User: The target is UPF0235 protein GH150_05605.

Target sequence: MRVKVRVQPKAAREEVMEQLDGTLKVKTTAPPVKGAANRACIELLAKHFGVKRSNVRIIAGHTSRDKIVEVIGTNQV

Starting antibody Fv, with heavy (HC) and light (LC) chains each numbered sequentially: VH: EVQLQQSGAELVRAGSSVKMSCKASGYISEWSSINWVKQRPGQGLEWIGYINTDSGKTKYNEKFKGKTTLTVDKSSSTAYMQLRSLTSEDSAVYFCARLDSLDGDYGLDYWGQGTTLTVSS VL: DIQMTQTTSSLSASLGDRVTISCRASQDIDNYLNWYQQKPDGTVSLLIYYASTLQSGVPSRFSGSGSGTDYSLTISNLEQEDIATYFCQQSENIPGTFGGGTKLEIK

The two are predicted to dock like this:
């Protein structure tokens, strides 16, 4: 399944929350440099969906706060 | 242009269940959801939950989780809301409304006309 | 849940007036704030989304402003058709809570 994600780096705490439109706002303490935010985003989403990291893939927006992420192996949404 | 046509008014007995419908015509994307909103007289609007029209993914306001089931029939472009164990507190107008998050739209841009539910003892 | 407050429950104004309706969130909602109009016949329509973006087909006399926790809807040059109840709604985090509404009457 595909989900829209908005990443907020350098947040005070790590958090995943859902907006009204189904976009997941991913707050991470990671800095916005050298893919650190993307790696933290993948870790947080894998935990959120209860799947392995390898089943979470950014398919668009690698250099953007706004991303499309593919999640494999979830029963649901 | 999208239009949402809701089923007609319902008068039902307390303790029973009701299932109301919301038929969509026009463009539907994989990012579209049908949201349900309750309006009691004098109490404003409450968000009940949504169903994604493509995947069938649902999310519920915690207040309504035990009360409500959202479903969709893709072949007829119709979303359904079932309310169970009805009480007088369930008497309200229920709206369906579309949200399409394509290109960053964040609001409920098309609303059905509402379905009035009256629960009698 | 994020609480949305519209402290003014009803408002009277004259044709041609400029009116401002306020909405406050219990926490920062990052401009994820929508405005809706409910006509006396019960029909609901979207006016403004993302705090200040005008929905297609909505007259330019409607405008939205604000940020953080404080938001406003402004109607300039008030017309008879603007008799309605106006609701704000935050879309930052589910459940997408609504304000209590502001009923606008024209004298």
């Amino acid at each position: 399944m595909r989900v829209k994600v908005r990443v907020q780096p350098k947040a005070a705490r790590e958090e995943v929350m859902e907006q009204l439109d189904g976009t997941l706002k991913v707050k991470t303490t990671a800095p916005p440099v050298k893919g650190a935010a993307n790696r933290a985003c993948i870790e947080l989403l894998a935990k959120h969906f209860g799947v392995k990291r390898s089943n979470v893939r950014i398919i668009a927006g690698h250099t953007s706060r706004d991303k499309i992420v593919e999640v494999i192996g979830t029963n649901q949404v | 242009e999208v239009q949402l046509q809701q089923s007609g008014a319902e008068l039902v007995r307390a303790g029973s269940s009701v299932k109301m419908s919301c038929k969509a015509s026009g463009y539907i994307s994989e990012w579209s959801s049908i949201n349900w909103v309750k309006q009691r007289p004098g109490q404003g609007l409450e968000w009940i939950g949504y169903i994604n029209t493509d995947s069938g993914k649902t999310k519920y306001n915690e207040k309504f989780k035990g009360k409500t089931t959202l479903t969709v029939d893709k072949s007829s472009s119709t979303a359904y809301m079932q309310l169970r164990s009805l009480t007088s507190e369930d008497s309200a107008v229920y709206f369906c409304a579309r949200l399409d998050s394509l290109d960053g739209d964040y609001g409920l841009d098309y609303w059905g006309q509402g379905t009035t539910l009256t629960v009698s003892s | 849940d994020i609480q949305m407050t519209q402290t003014t429950s009803s408002l009277s104004a004259s044709l041609g007036d400029r009116v401002t309706i306020s909405c406050r969130a219990s926490q920062d909602i990052d401009n994820y704030l929508n405005w809706y109009q409910q006509k006396p016949d019960g029909t609901v329509s979207l006016l403004i989304y993302y705090a200040s973006t005008l929905q297609s087909g909505v007259p330019s006399r409607f405008s939205g402003s604000g940020s953080g926790t404080d938001y406003s809807l402004t109607i300039s040059n008030l017309e008879q058709e603007d008799i309605a109840t106006y609701f704000c709604q935050q879309s930052e985090n589910i459940p997408g809570t609504f304000g209590g509404g502001t009923k606008l009457e024209i004298k």

All structures and outcomes here, whether gains, losses or ties, are computed rather than measured.

What does HC L99V do?

Expert: It is predicted to be advantageous and becomes the parent. This CDR-H3 residue lies against target L20 and D21 as either leucine or valine. HC S33 and HC N35 gain hydrogen bonds to the target L20 backbone, while LC S91 loses its own. The shorter side chain may let this target loop settle closer to the HC.

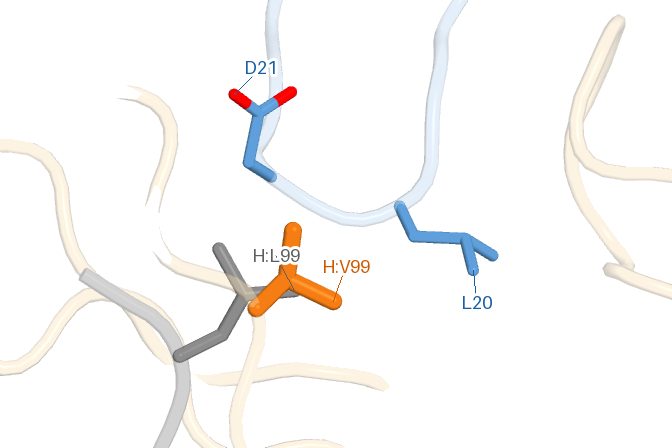
HC L99V beside target L20 and D21, with the old side chain gray, the new one orange and target residues blue. Dashes in these pictures mark polar contacts in a single prediction; some don't hold up in repeat predictions, and the text doesn't count them.

User: What about HC S55T, in CDR-H2?

Expert: It is predicted to be neutral, so the parent stays. Serine only grazes target V77, and threonine makes no lasting contact, so little seems at stake.

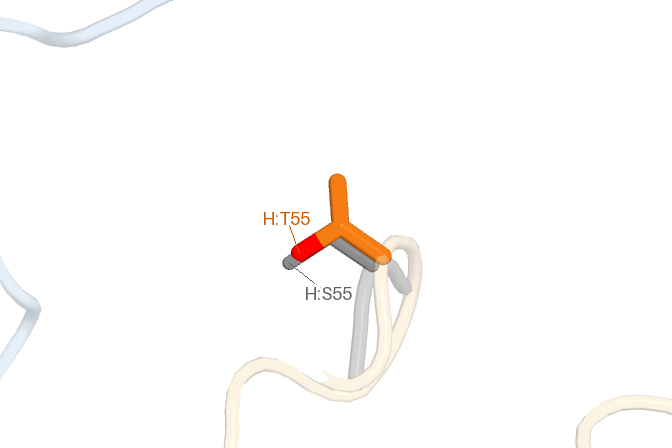
HC S55T, with no target residue near enough to show.

User: And LC E92N, in CDR-L3?

Expert: The mutant scores level with the parent and is not kept. Glutamate touches target M17 and forms salt bridges with target K25 and K27. Asparagine has just a hydrogen bond to K25, which suggests the charge is dispensable.

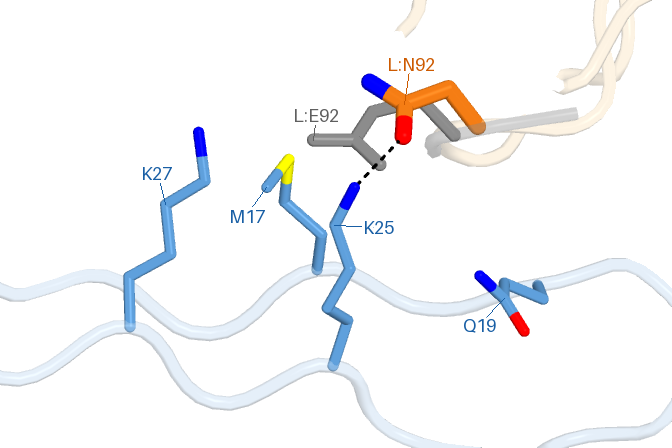
LC E92N with target M17, Q19, K25 and K27.

User: How does HC S55F fare?

Expert: It is predicted to be tolerated, without displacing the parent. Like threonine, the ring finds no steady partner on the target.

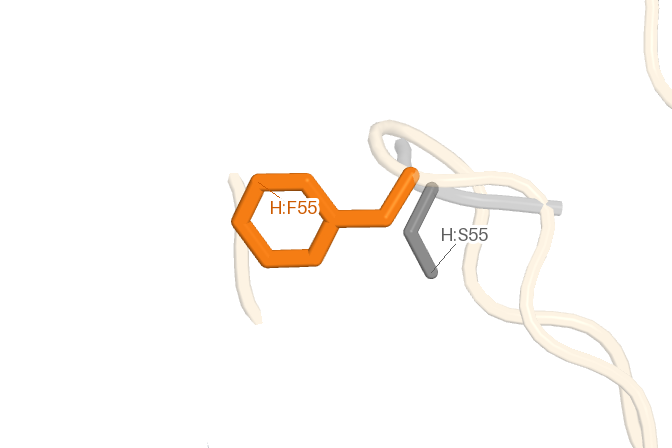
HC S55F, with no target residue within drawing range.

User: What about HC S33F with LC Q89N?

Expert: The pair is predicted to bind worse and is dropped. In CDR-H1, phenylalanine rests against target D21 and G22 but gives up serine's hydrogen bond to the target L20 backbone. HC N35 and HC V99 lose their contacts with L20 too. LC 89 only skims L20 before and after, though neither mutation can be blamed separately.

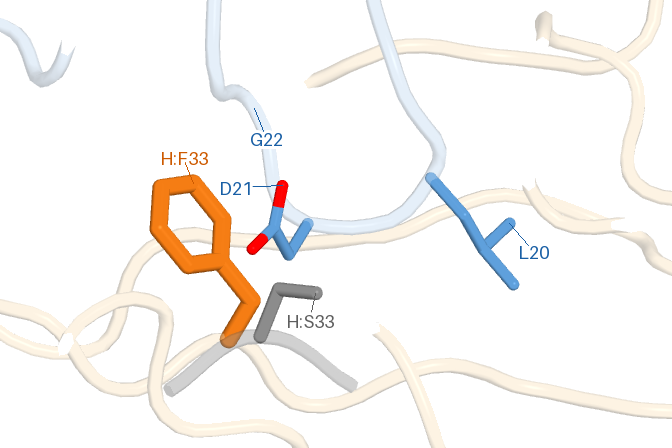
HC S33F with target L20, D21 and G22.

User: What does LC E92D do?

Expert: No real change is predicted, and the parent stands. The shorter acid keeps the contact with target M17 and the salt bridge to target K25. The bridge to target K27 disappears, apparently at little cost.

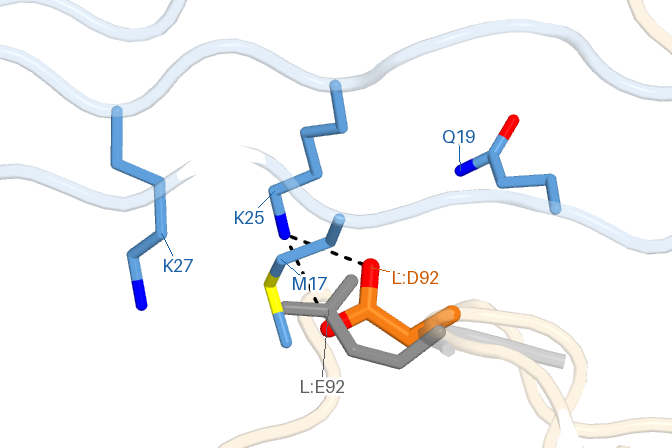
LC E92D with target M17, Q19, K25 and K27.

User: What happens with HC V99L, HC S101P, LC Y32F and LC I94L together?

Expert: This mutant scores far below the parent and is discarded. It has no reliable modelled placement, so its contacts are unknown. In the parent, HC S101 hydrogen-bonds to target K4 and D21, and LC Y32 to target R6. Proline lacks both a backbone NH and a hydroxyl, and phenylalanine lacks tyrosine's hydroxyl. Those losses could matter, as could undoing HC L99V, but the cause is unresolved.

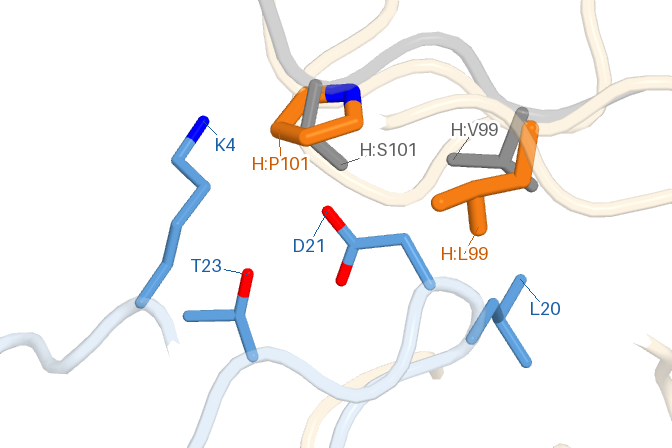
HC S101P and HC V99L, overlaid on the parent's pose, with target K4, L20, D21 and T23.

User: And LC I94L alone?

Expert: It is predicted to be deleterious and is left out. This CDR-L3 residue keeps its backbone hydrogen bond to target E18 and its contacts with E18 and L20, and also reaches target Q19. HC K57 loses touch with target V77, and HC S101 with target K4, but similar losses occur in neutral mutants. The contacts don't explain the drop.

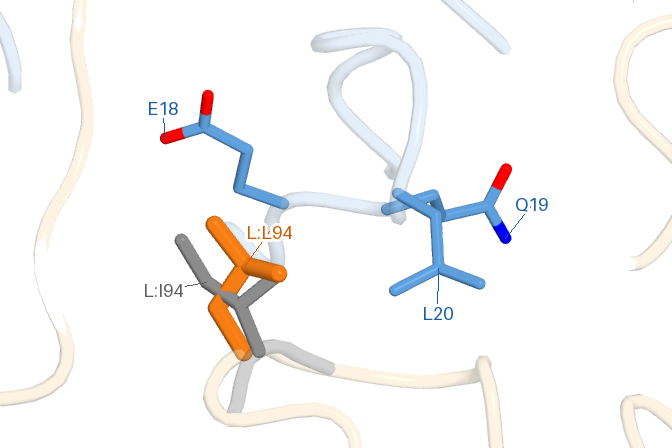
LC I94L with target E18, Q19 and L20.

User: How about HC K57Y, in CDR-H2?

Expert: This mutant is predicted to bind better and becomes the parent. Lysine forms a salt bridge with target E18 and touches target V77. Tyrosine instead lies against target M1, F49 and Q76, and HC T58 gains a hydrogen bond to Q76. Covering that partly nonpolar patch with a ring plausibly outweighs the lost ion pair.

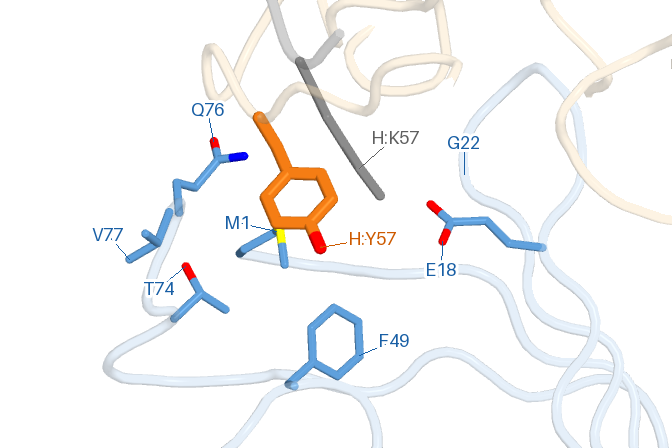
HC K57Y with target M1, E18, F49, Q76 and V77.

User: What about HC S33Y with LC I94L?

Expert: The combination is predicted to be beneficial, and both mutations are carried forward. Tyrosine trades serine's hydrogen bond, which in this parent goes to the target D21 backbone, for contact with D21 and G22. Leucine again adds target Q19. HC Y57 gains a hydrogen bond to target E18, and LC S91 regains its backbone bond with target L20.

Since LC I94L alone hurt an earlier parent, the tyrosine may be responsible, but the background differs. Phenylalanine made the same contacts at HC 33 in a mutant that scored lower, so a ring is no guarantee.

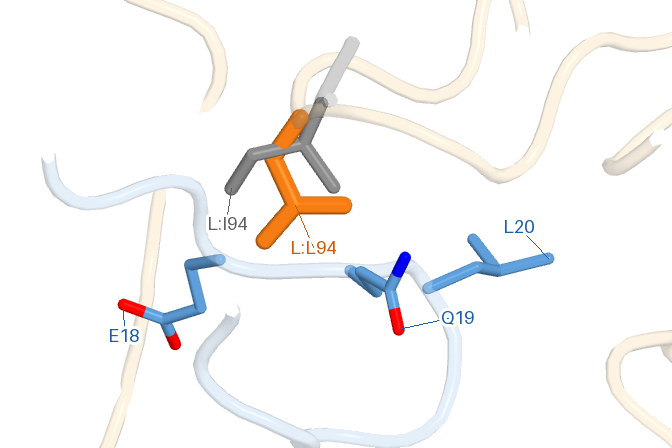
LC I94L with target E18, Q19 and L20.

User: What do HC W31F, HC T53I, HC V99I and LC Q55H do together?

Expert: They score about the same as the parent, so none is adopted. In CDR-H1, phenylalanine keeps tryptophan's contacts with target R2, V3 and I68 but misses K4. HC I99 reaches target L20 as well as D21, while HC 53 and LC 55 have no steady contact either way. Gains and losses may cancel.

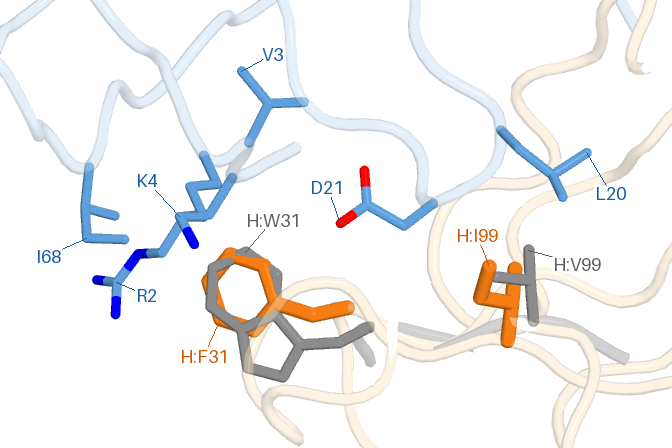
HC W31F and HC V99I with target R2, V3, K4, L20, D21 and I68.

User: And HC Y50F, HC G56R and HC Y57T with LC D30T?

Expert: The set is predicted to be severely damaging and is rejected. Both HC tyrosines lose their hydrogen bonds to target E18, and HC T57 touches target Q76 in place of M1 and F49. HC R56 finds no stable partner, and the salt bridge from LC 30 to target K25 becomes a hydrogen bond. Stripping E18 of these partners is a plausible cause, though no mutation is isolated.

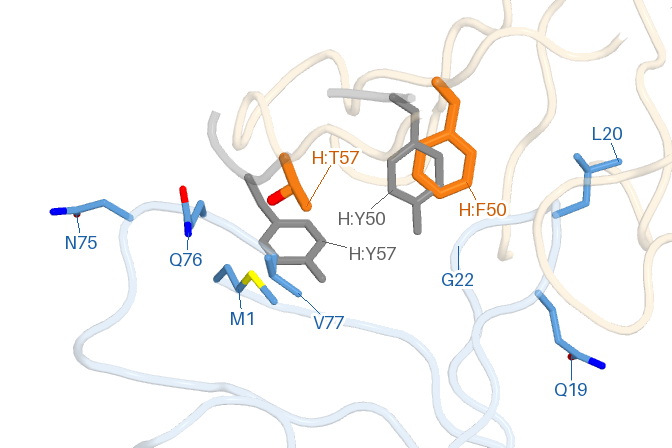
HC Y57T and HC Y50F with target M1, L20, G22 and Q76.

User: How does HC Y33N with HC L102Q compare?

Expert: It scores below the parent, which stays. Asparagine hydrogen-bonds to the target D21 backbone but loses the ring's broad contact with D21 and G22, and HC Y57 loses its hydrogen bond to target E18. HC 102 is only marginally near target K4 either way, so HC 33 is the likelier cause.

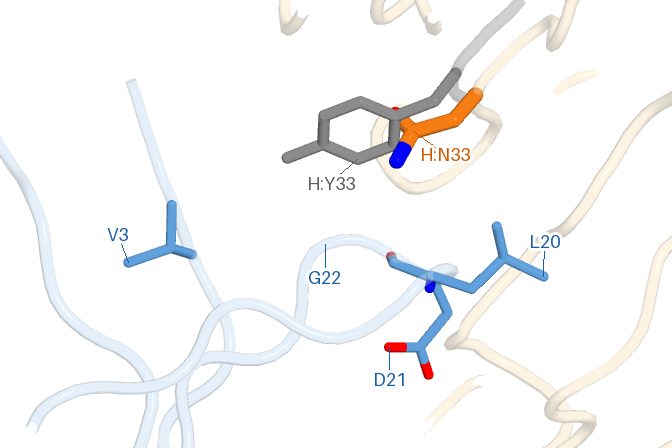
HC Y33N with target V3, L20, D21 and G22.

User: What about HC W31F, HC D105I, LC Y32F and LC N93K?

Expert: This mutant is predicted to be advantageous and becomes the parent, with all four mutations. HC F31 again covers target R2, V3 and I68 without K4. LC 32 still touches target Q19, LC 93 still touches target M17, and HC 105 has no steady contact. HC E30 gains contact with target R2, and LC E92 a backbone hydrogen bond to Q19. Both gains also arose in the neutral mutant containing HC W31F, so the contacts leave the improvement unexplained.

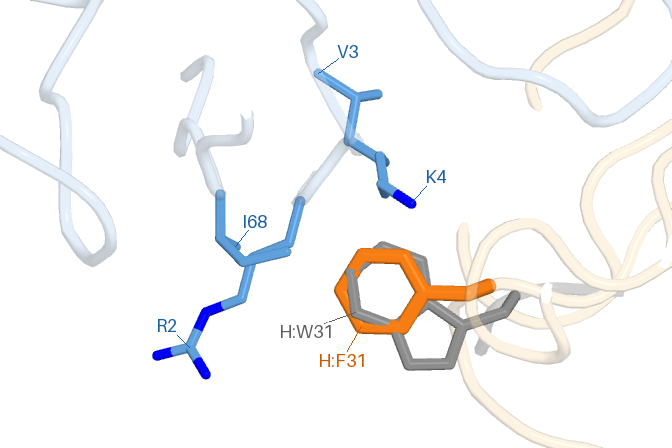
HC W31F with target R2, V3, K4 and I68.

User: What does HC D100N do, in CDR-H3?

Expert: It is predicted to be neutral and is not retained. Both side chains only brush target D21, probably too lightly for the charge to matter.

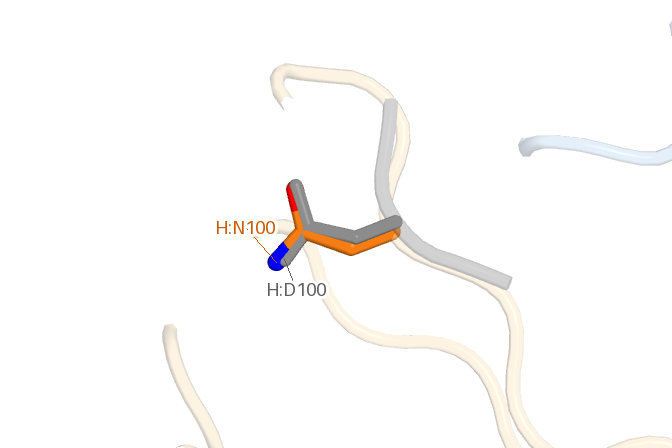
HC D100N, with no target residue near enough to show.

User: And HC Y33I?

Expert: It is predicted to bind worse, so tyrosine stays. Isoleucine scarcely reaches target D21 and G22, and LC S91 loses its backbone hydrogen bond with target L20. This single mutation suggests that hydrophobicity is not enough without the ring's reach.

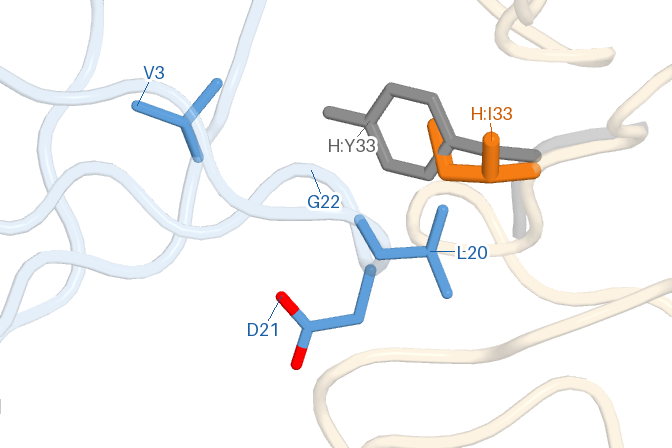
HC Y33I with target V3, L20, D21 and G22.

User: Which design is best overall, and what does this target want?

Expert: The best carries HC W31F, S33Y, K57Y, L99V and D105I with LC Y32F, N93K and I94L. It scores far above the start, with a confidently predicted interface.

Final sequence: VH: EVQLQQSGAELVRAGSSVKMSCKASGYISEFSYINWVKQRPGQGLEWIGYINTDSGYTKYNEKFKGKTTLTVDKSSSTAYMQLRSLTSEDSAVYFCARVDSLDGIYGLDYWGQGTTLTVSS VL: DIQMTQTTSSLSASLGDRVTISCRASQDIDNFLNWYQQKPDGTVSLLIYYASTLQSGVPSRFSGSGSGTDYSLTISNLEQEDIATYFCQQSEKLPGTFGGGTKLEIK

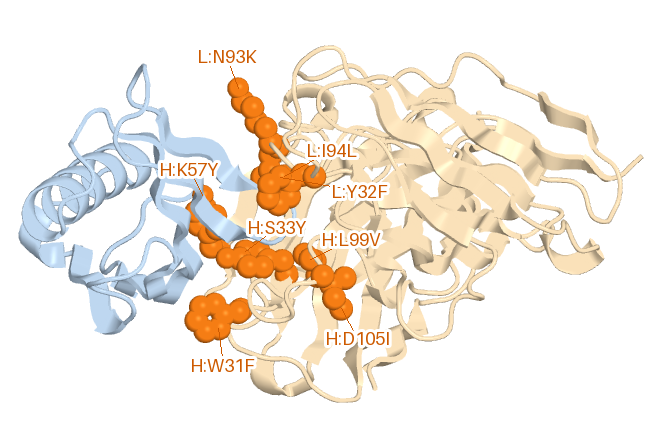
The final complex, with the target pale blue, the binder pale orange and side chains that differ from the start as orange spheres.

The predictions favor a binder that surrounds the target's strand and loop from M17 to G22. Target L20 sits among HC W47, HC Y50, HC L108, LC S91 and LC L94, with backbone hydrogen bonds from LC S91 to L20 and LC L94 to E18. Target E18 also meets the hydroxyls of HC Y50 and HC Y57 and the charge of HC K59.

They favor tyrosine at HC 57, covering target M1 and F49, tyrosine at HC 33, over target D21 and G22, and valine over leucine at HC 99. An aromatic residue at HC 31 covers target R2, V3 and I68. LC D30 and LC E92 pair with target K25, though LC 92 also accepts aspartate or asparagine. HC 55 and HC 100 tolerate the changes tried, while leucine at LC 94 appears to depend on context.

The predictions argue against smaller side chains in place of HC Y33. Less certainly, since these come in combinations, they also argue against removing the tyrosines around target E18 or putting proline at HC 101.